Recognizing a strand edge on 3-dehydroquinate dehydratase

The exposed edge of a beta sheet poses a double chemical problem. Its backbone amides and carbonyls need hydrogen-bond partners at the right spacing, while the nonpolar side chains nearby need a surface of matching shape. The 3-dehydroquinate dehydratase of Azorhizobium caulinodans presents such an edge beside a helix, and a 70-residue minibinder meets it with a strand and a helix of its own.

Target sequence: MSDTIHVLNGPNLNLLGTREPGIYGAATLADVEALCRTTAAQHGLELVFRQSNHEGDLVDWIQAAAGSVGVVLNAGAYTHTSVALRDAIAGTGVPAVEVHLSNVFAREPFRHHSYLSPVVRGVICGFGPQSYVLGITALATTRPARP

Starting binder sequence: STYRFTFNTEEELLAKITELLLAFMDDPRVEKIVIQKGNNPDDGGDVVKIYAHKYDLPEPEIFIVYLLPQ

Here is the predicted structure of the unmutated complex.
């Protein structure tokens, strides 16, 4: 098992800090990356931190994370639509935690359903950037074996 | 079952959430944990709901953690 943790970000997360700060806060994706890097280092882990608007990139990156400590995934809108990301997680067996900056359960009804939640070990939402910290912590301290 | 906790500081709140998260991630009976931070409708303070879904039970075990209004 690799000593690497992968933090993967879906569409529009590159705009974090400039759009809808009332919902997502003022932190940028670079701020999130810095926080993730500090957290990973506290657990003795290397960090891979990536963002793409392209579903296929995220699929490839989940596959590349096989054999690592795990994947913290903020899939953005693909959370609510992507069978492809769901199948990548299930097919590789990589331990994954789904994260969201906002509390998606307090927003529009279409955000209440996640295609990812059935194949991940945790869902953490509503803590802003701290959601990522909790996701890294969860994966860093658990074994890769099934629950 | 539903369990309730109340704290005065964000540090205490986060420590409790982290404790529960790690306990359930290590529990082989737990399939998935869901953690949601929102607002307490009664006073507008923070509330965190934690759902521990277990393989052999139809309903999750629920933990509700309140942060008193600041």
């Amino acid at each position: 098992m690799s000593d690497t943790i992968h933090v993967l970000n879906g569409p529009n997360l590159n705009l974090l800090g400039t759009r809808e700060p009332g919902i997502y806060g003022a932190a940028t994706l670079a701020d999130v990356e810095a926080l993730c890097r500090t957290t990973a280092a506290q657990h003795g882990l290397e960090l891979v931190f990536r963002q793409s608007n392209h579903e296929g990139d995220l699929v490839d990156w989940i596959q590349a994370a096989a054999g690592s400590v795990g994947v913290v995934l903020n899939a953005g809108a693909y959370t609510h639509t992507s069978v492809a990301l769901r199948d990548a997680i299930a097919g590789t067996g990589v331990p994954a935690v789904e994260v969201h900056l906002s509390n998606v359960f307090a927003r529009e009804p279409f955000r209440h359903h996640s295609y990812l939640s059935p194949v991940v070990r945790g869902v953490i939402c509503g803590f802003g950037p701290q959601s990522y910290v909790l996701g890294i912590t969860a994966l860093a301290t658990t074994r890769p074996a099934r629950p | 079952s539903t369990y309730r906790f109340t704290f005065n500081t964000e540090e205490e709140l986060l420590a409790k959430i982290t404790e529960l998260l790690l306990a359930f991630m290590d529990d082989p009976r737990v399939e998935k944990i869901v953690i949601q931070k929102g607002n307490n409708p009664d006073d507008g303070g923070d509330v965190v709901k934690i759902y521990a879904h277990k393989y052999d039970l139809p309903e999750p075990e629920i933990f509700i953690v309140y942060l008193l209004p600041q």

Every structure here is predicted, and every effect rests on a computed score for the interface, not on measurement. Positions up to 70 refer to the binder throughout, and higher numbers to the target.

At the start, the binder's second strand pairs with the target through backbone hydrogen bonds, from I33, I35 and K37 to R121, V123 and C125. Along the binder's helix, L14 meets Q130, I17 meets F127, and L21, L22 and M25 cover the surface from L134 to T142. Each candidate is compared with the parent, the best design so far, and its mutations carry forward only if it replaces that parent.

The first candidate changes L to Q at position 22, M to E at 25, D to V at 27 and Q to T at 36. Predicted affinity falls steeply. The binder cannot be placed reliably, so its new contacts are unknown. Polar groups replacing the side chains that covered target T137, A138 and T141 are a plausible cause, but the four mutations cannot be separated.

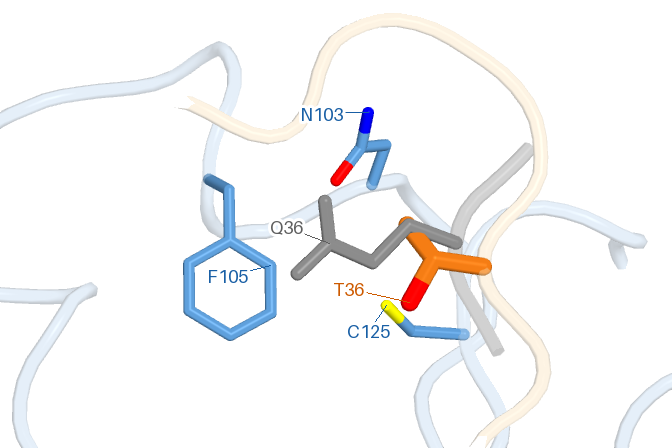
Q to T at position 36 near target N103, F105 and C125, with the old side chain gray, the new one orange and target residues blue. Here and below, any dashes link polar atoms that lie close in one sampled model; a bond that most other predictions lack is treated as absent in the text.

Changing L to I at position 22, D to Q at 26 and I to V at 33 is predicted to strengthen binding, and this candidate becomes the parent. I22 still rests on target T137 and T141, Q26 only grazes T141, and V33 preserves the strand pairing. The backbone of binder E31 gains a hydrogen bond to R121, which may reflect a better-seated strand, although no single mutation can be credited.

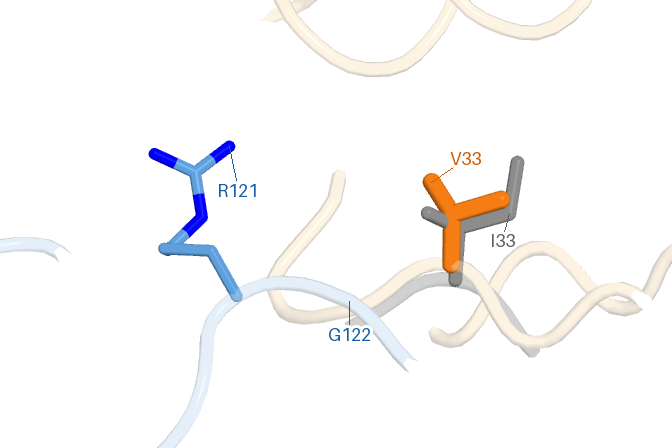
I to V at position 33, beside target R121 and G122.

With I to T at position 22, K to I at 32 and Q to R at 36, predicted affinity is essentially unchanged, and the parent stays. T22 retains target T141 but leaves T137. I32 exchanges lysine's hydrogen bond to the S117 backbone for added packing on V120 and G122, while R36 lies against F105 and C125 as glutamine did. The gains and losses may cancel.

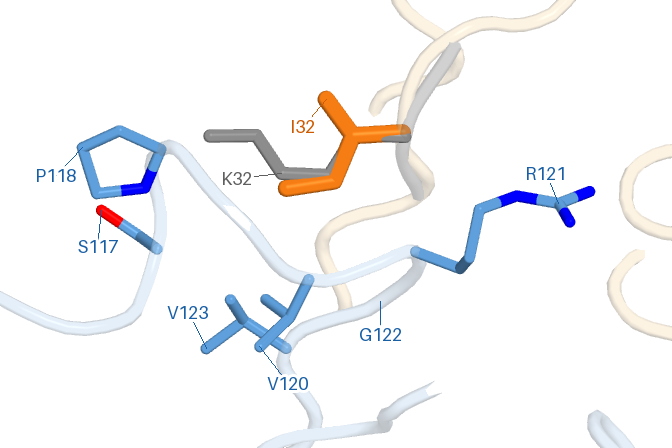
K to I at position 32, with target S117, P118 and V120 through V123.

The next candidate pairs L to M at position 14 with R to D at 29. The modelled interface improves slightly, and both mutations are kept. Where leucine touched target Q130, methionine reaches F127 and L134, and binder I17 also picks up L134. Loop position 29 has no lasting contact in either form, so the likelier explanation is a flexible, nonpolar side chain settling into a hydrophobic patch.

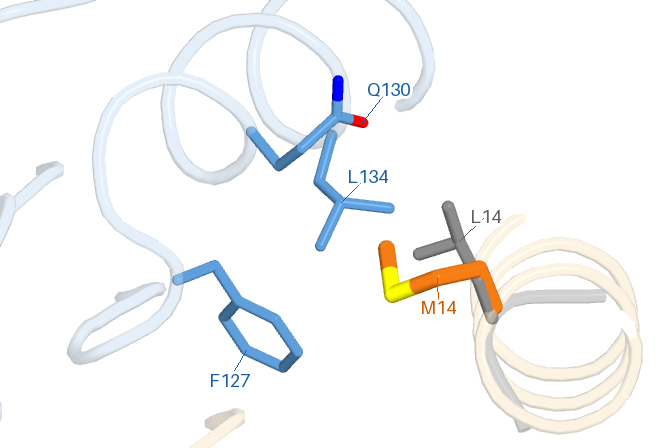
L to M at position 14, among target F127, Q130 and L134.

Combining N to D at position 8, I to V at 17, M to A at 25 and V to I at 33 leaves the design level by the score, and it is set aside. The shortened helix side chains cover less: V17 only brushes target F127 and L134, and A25 packs against A138 alone. New hydrogen bonds from the binder's backbone to R143 and R146 may compensate.

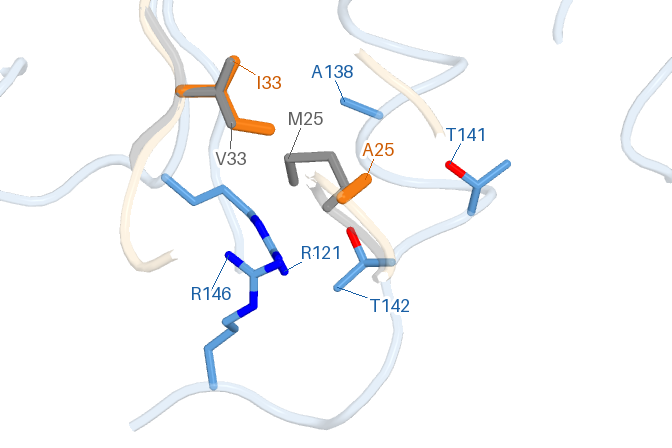
M to A at position 25 and V to I at 33, with target R121, A138, T141, T142 and R146.

Y to P at position 3, A to D at 15 and K to Y at 54 are together expected to help a little, and they pass into the parent. They lie in a loop, the helix and the third strand, respectively. None engages the target consistently before or after, so the contacts do not explain the gain.

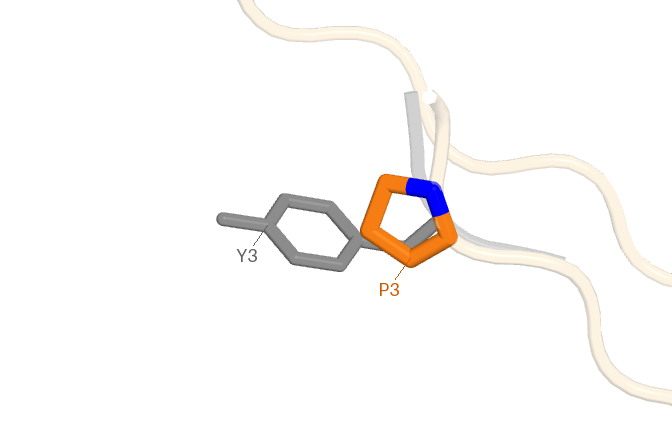
Y to P at position 3, with no target residue near enough to draw.

Another candidate carries I to Y at position 22, M to L at 25, Q to Y at 36 and G to T at 38. It is inferior by the score. Y22 holds target T141 but loses T137, and binder K37 slips off G126. L25 preserves methionine's packing, and Y36 even adds N103. The aromatic rings may fit less comfortably than the side chains they replace, though neither is tested alone.

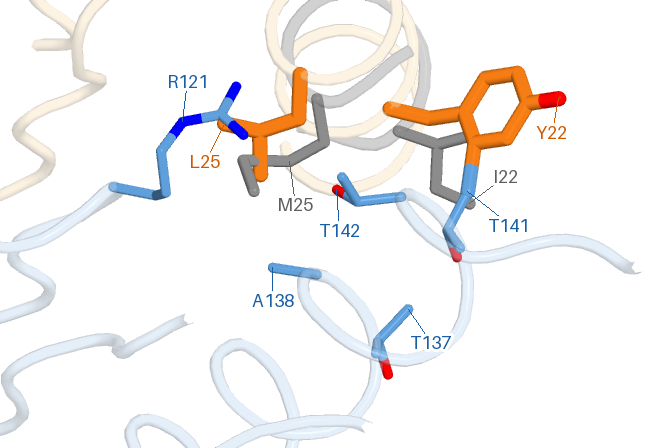
M to L at position 25 and I to Y at 22, facing target R121, T137, A138, T141 and T142.

N to K at position 39 with V to A at 48 makes no appreciable difference to predicted binding, so neither is retained. Position 39 stays clear of the target. In the third strand, alanine nearly gives up valine's contact with target F127, while binder M14 gains Q130. That valine seems dispensable, perhaps because other binder residues already surround the ring.

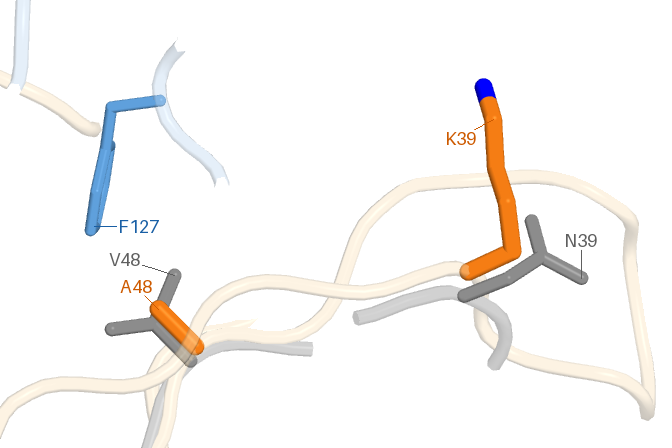
V to A at position 48 and N to K at 39, shown with target F127.

When M to F at position 14 joins I to N at 22, Q to W at 36 and K to Y at 37, the modelled interface deteriorates sharply. F14 trades target L134 for Q130, and N22 hydrogen-bonds to T141 but leaves T137. W36 abandons F105 and C125 for N103, while Y37 keeps its strand pairing but loses the backbone bond to N103. Hydrophobic contact lost at several places probably outweighs the new polar bond.

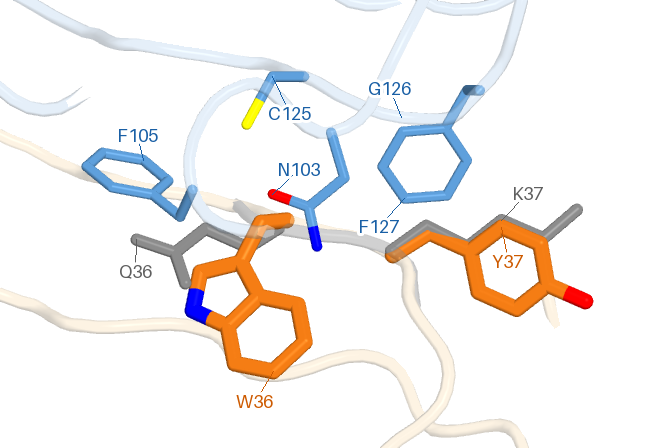
K to Y at position 37 and Q to W at 36, with target N103, F105 and C125 through F127.

A candidate with F to Y at position 5, F to N at 24 and V to A at 48 roughly ties with the parent by the score and does not replace it. Positions 5 and 24 make no stable target contact, and A48 again withdraws from F127. Binder M25 and Q26 gain backbone hydrogen bonds to T142 and R143, without evident net benefit.

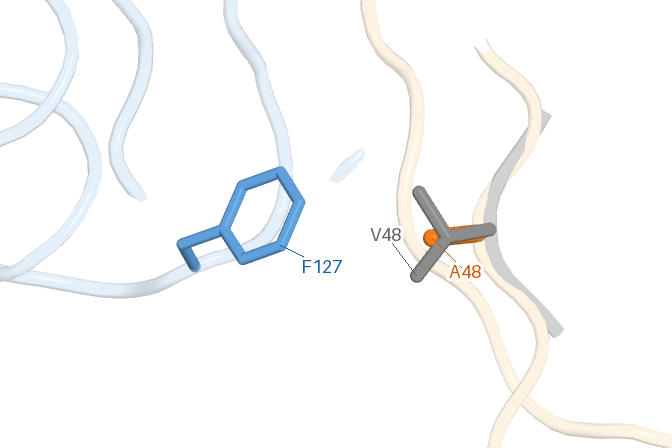
V to A at position 48, next to target F127.

The mutations V to E at position 30, E to W at 31 and I to V at 35 are predicted to weaken binding greatly. W31 loses the backbone hydrogen bond to target R121. V35 keeps isoleucine's partners, but elsewhere I17 leaves F127, I22 leaves T137 and K32 releases S117. Despite some new helix contacts, the pattern suggests that altering the strand's entrance, or trimming its packing face, unsettles the wider interface.

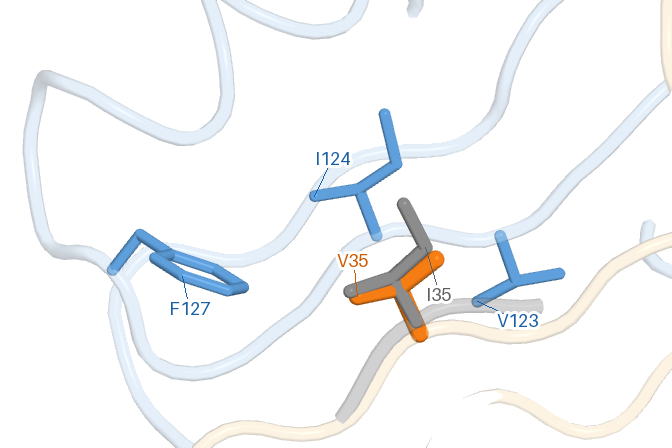
I to V at position 35, against target V123, I124 and F127.

Next come L to F at position 13, L to I at 20, F to N at 24 and V to A at 48. Predicted affinity rises slightly, making this the parent. F13 now skims target F127 as A48 recedes, and the M25 backbone bonds to T142 and R143. The mutations at 24 and 48 appeared in neutral candidates, which points tentatively to F13 or I20, although I20 has no steady hold on the target.

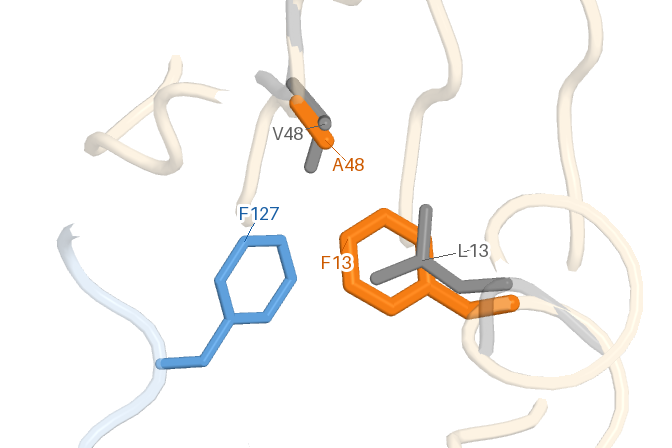
V to A at position 48 and L to F at 13, around target F127.

L to V at position 21, K to E at 37 and Y to L at 55 are jointly expected to hurt badly. Valine no longer reaches target L134 and A138, probably leaving a gap between the helices. In a binder loop, the parent's Y55 packs against R146 and hydrogen-bonds to its backbone, and leucine does neither. E37 keeps all of lysine's contacts despite the reversed charge, so suspicion falls mainly on the other two.

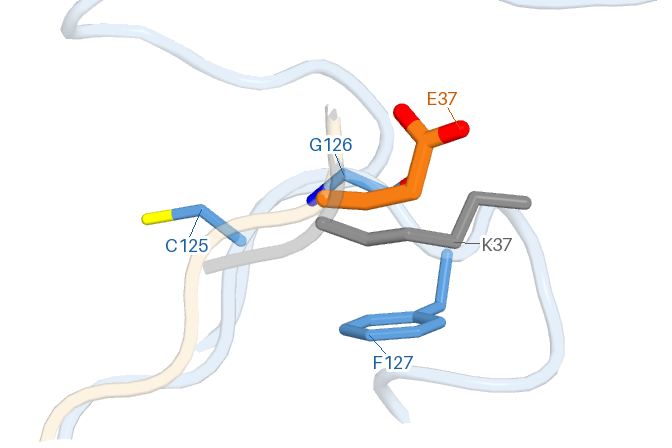
K to E at position 37, alongside target C125, G126 and F127.

With V to Y at position 30 and V to M at 34, predicted affinity falls. Both larger residues add local contacts: Y30 lies against target R121 and bonds to its backbone, and M34 reaches F105 as well as V123. However, binder I22 loses T137 and M25 loses T142. Extra bulk along the strand may be accommodated at the helix's expense.

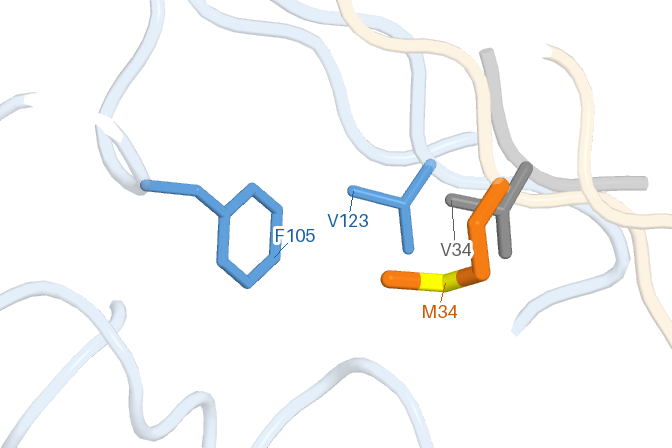
V to M at position 34, near target F105 and V123.

A further candidate changes I to Q at position 22, K to I at 32, V to W at 33 and Q to S at 36. It is far inferior by the score. The binder shifts and its strand slips by one residue, so that I32 takes the backbone bonds of position 33 and S36 those of 37. Binder M14 loses F127, and L21 and M25 lose A138. Tryptophan, now against F105, S117 and V123, may be too large for valine's place.

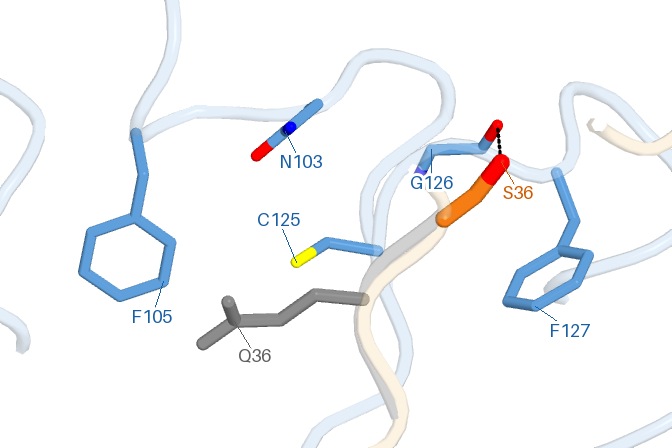
Q to S at position 36, with target N103, F105 and C125 through F127.

Q to S at position 26 together with Y to D at 55 is predicted to weaken binding. Position 26 is marginal to the interface in both forms. Aspartate might seem a natural partner for target R146, yet it forms no lasting contact, and tyrosine's packing and hydrogen bond disappear. The helix also loses T137 and T142. Opposite charge apparently cannot substitute for the ring's reach and surface.

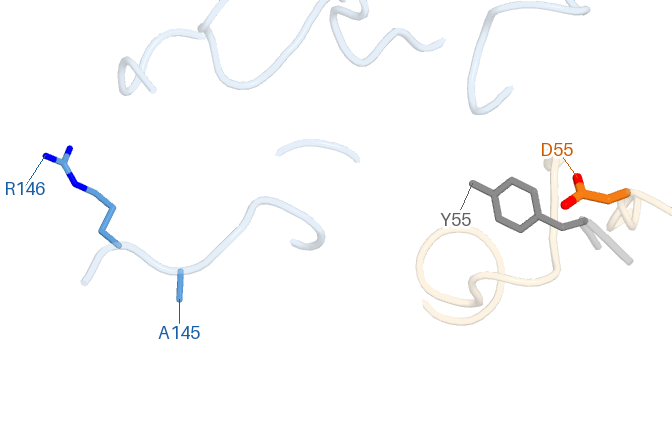
Y to D at position 55, by target A145 and R146.

After T to E at position 18, M to A at 25 and K to L at 32, the modelled interface deteriorates. E18 gains target T137, but A25 gives up packing on R121, A138 and T142, and L32 cannot donate lysine's hydrogen bond to S117. R146 loses both binder Y55 and its salt bridge with binder D56. Since A25 and a nonpolar residue at 32 each occurred in neutral candidates, the disruption at R146 may matter more.

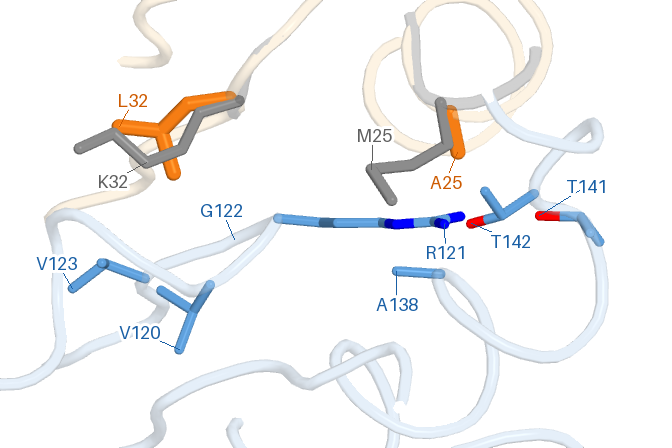
K to L at position 32 and M to A at 25, with target V120 through V123, A138, T141 and T142.

Changing Q to E at position 36, D to K at 42 and D to N at 43 is expected neither to help nor to hurt, and the parent stands. E36 stays on target F105 while losing C125, and the two loop positions remain out of contact. Position 36 has now carried either charge in a neutral candidate, suggesting little electrostatic preference there.

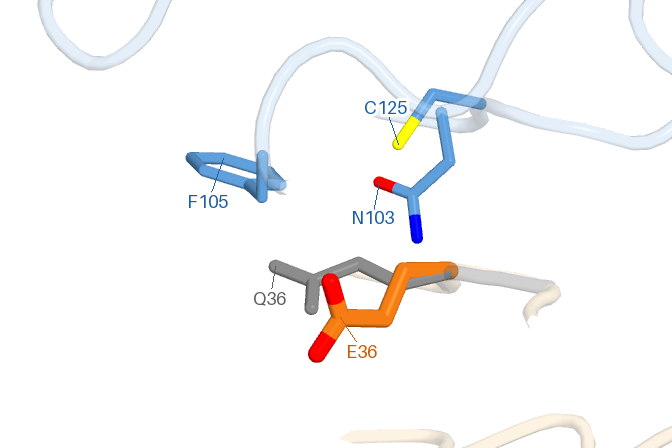
Q to E at position 36, near target N103, F105 and C125.

K to H at position 32, V to W at 34, I to V at 35 and Y to E at 55 give a candidate that is inferior by the score. H32 preserves the bond to target S117, and V35 preserves the pairing. W34 reaches F105 as binder Q36 loses it, so the ring may merely displace a neighbor. E55, like aspartate before it, fails to engage R146.

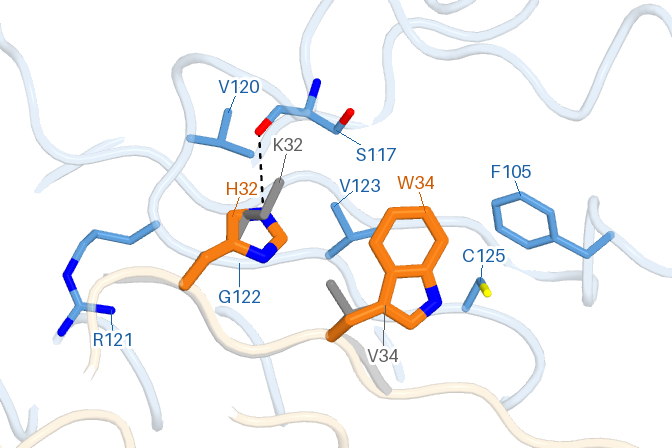
K to H at position 32 and V to W at 34, with target F105, S117, V120 through V123 and C125.

The best design is therefore the candidate that introduced F13, I20, N24 and A48, having inherited P3, M14, D15, I22, Q26, D29, V33 and Y54. It is far superior to the start by the score, and its interface is predicted with confidence.

Final binder sequence: STPRFTFNTEEEFMDKITEILIANMQDPDVEKVVIQKGNNPDDGGDVAKIYAHYYDLPEPEIFIVYLLPQ

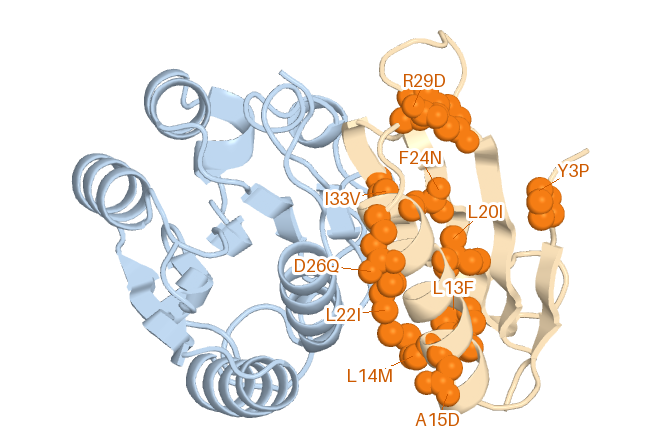
The whole final complex, with the target pale blue, the binder pale orange and side chains that differ from the start as orange spheres.

For this target, the predictions favor a binder strand that pairs in register with R121, V123 and C125 through positions 33, 35 and 37. Its preferred side chains are compact and branched: valine or isoleucine at 33, valine at 34 and isoleucine at 35. Position 36 accepts glutamine, glutamate or arginine against F105. On the helix, they favor methionine at 14 and isoleucine at 17 over F127 and L134, leucine at 21 reaching L134 and A138, and isoleucine at 22 spanning T137 and T141. Methionine at 25 extends this cover, though alanine can be tolerated, and tyrosine at 55 with aspartate at 56 holds R146.

The predictions disfavor added bulk at 33 and 34, aromatic rings at 36, shorter side chains at 21 and 35, amides at 22 and removal of the tyrosine at 55. Each of these cautions is inferred from mutations made in combination. Overall, the favored designs keep strand and helix seated together, and a new local contact seldom pays if it loosens either one.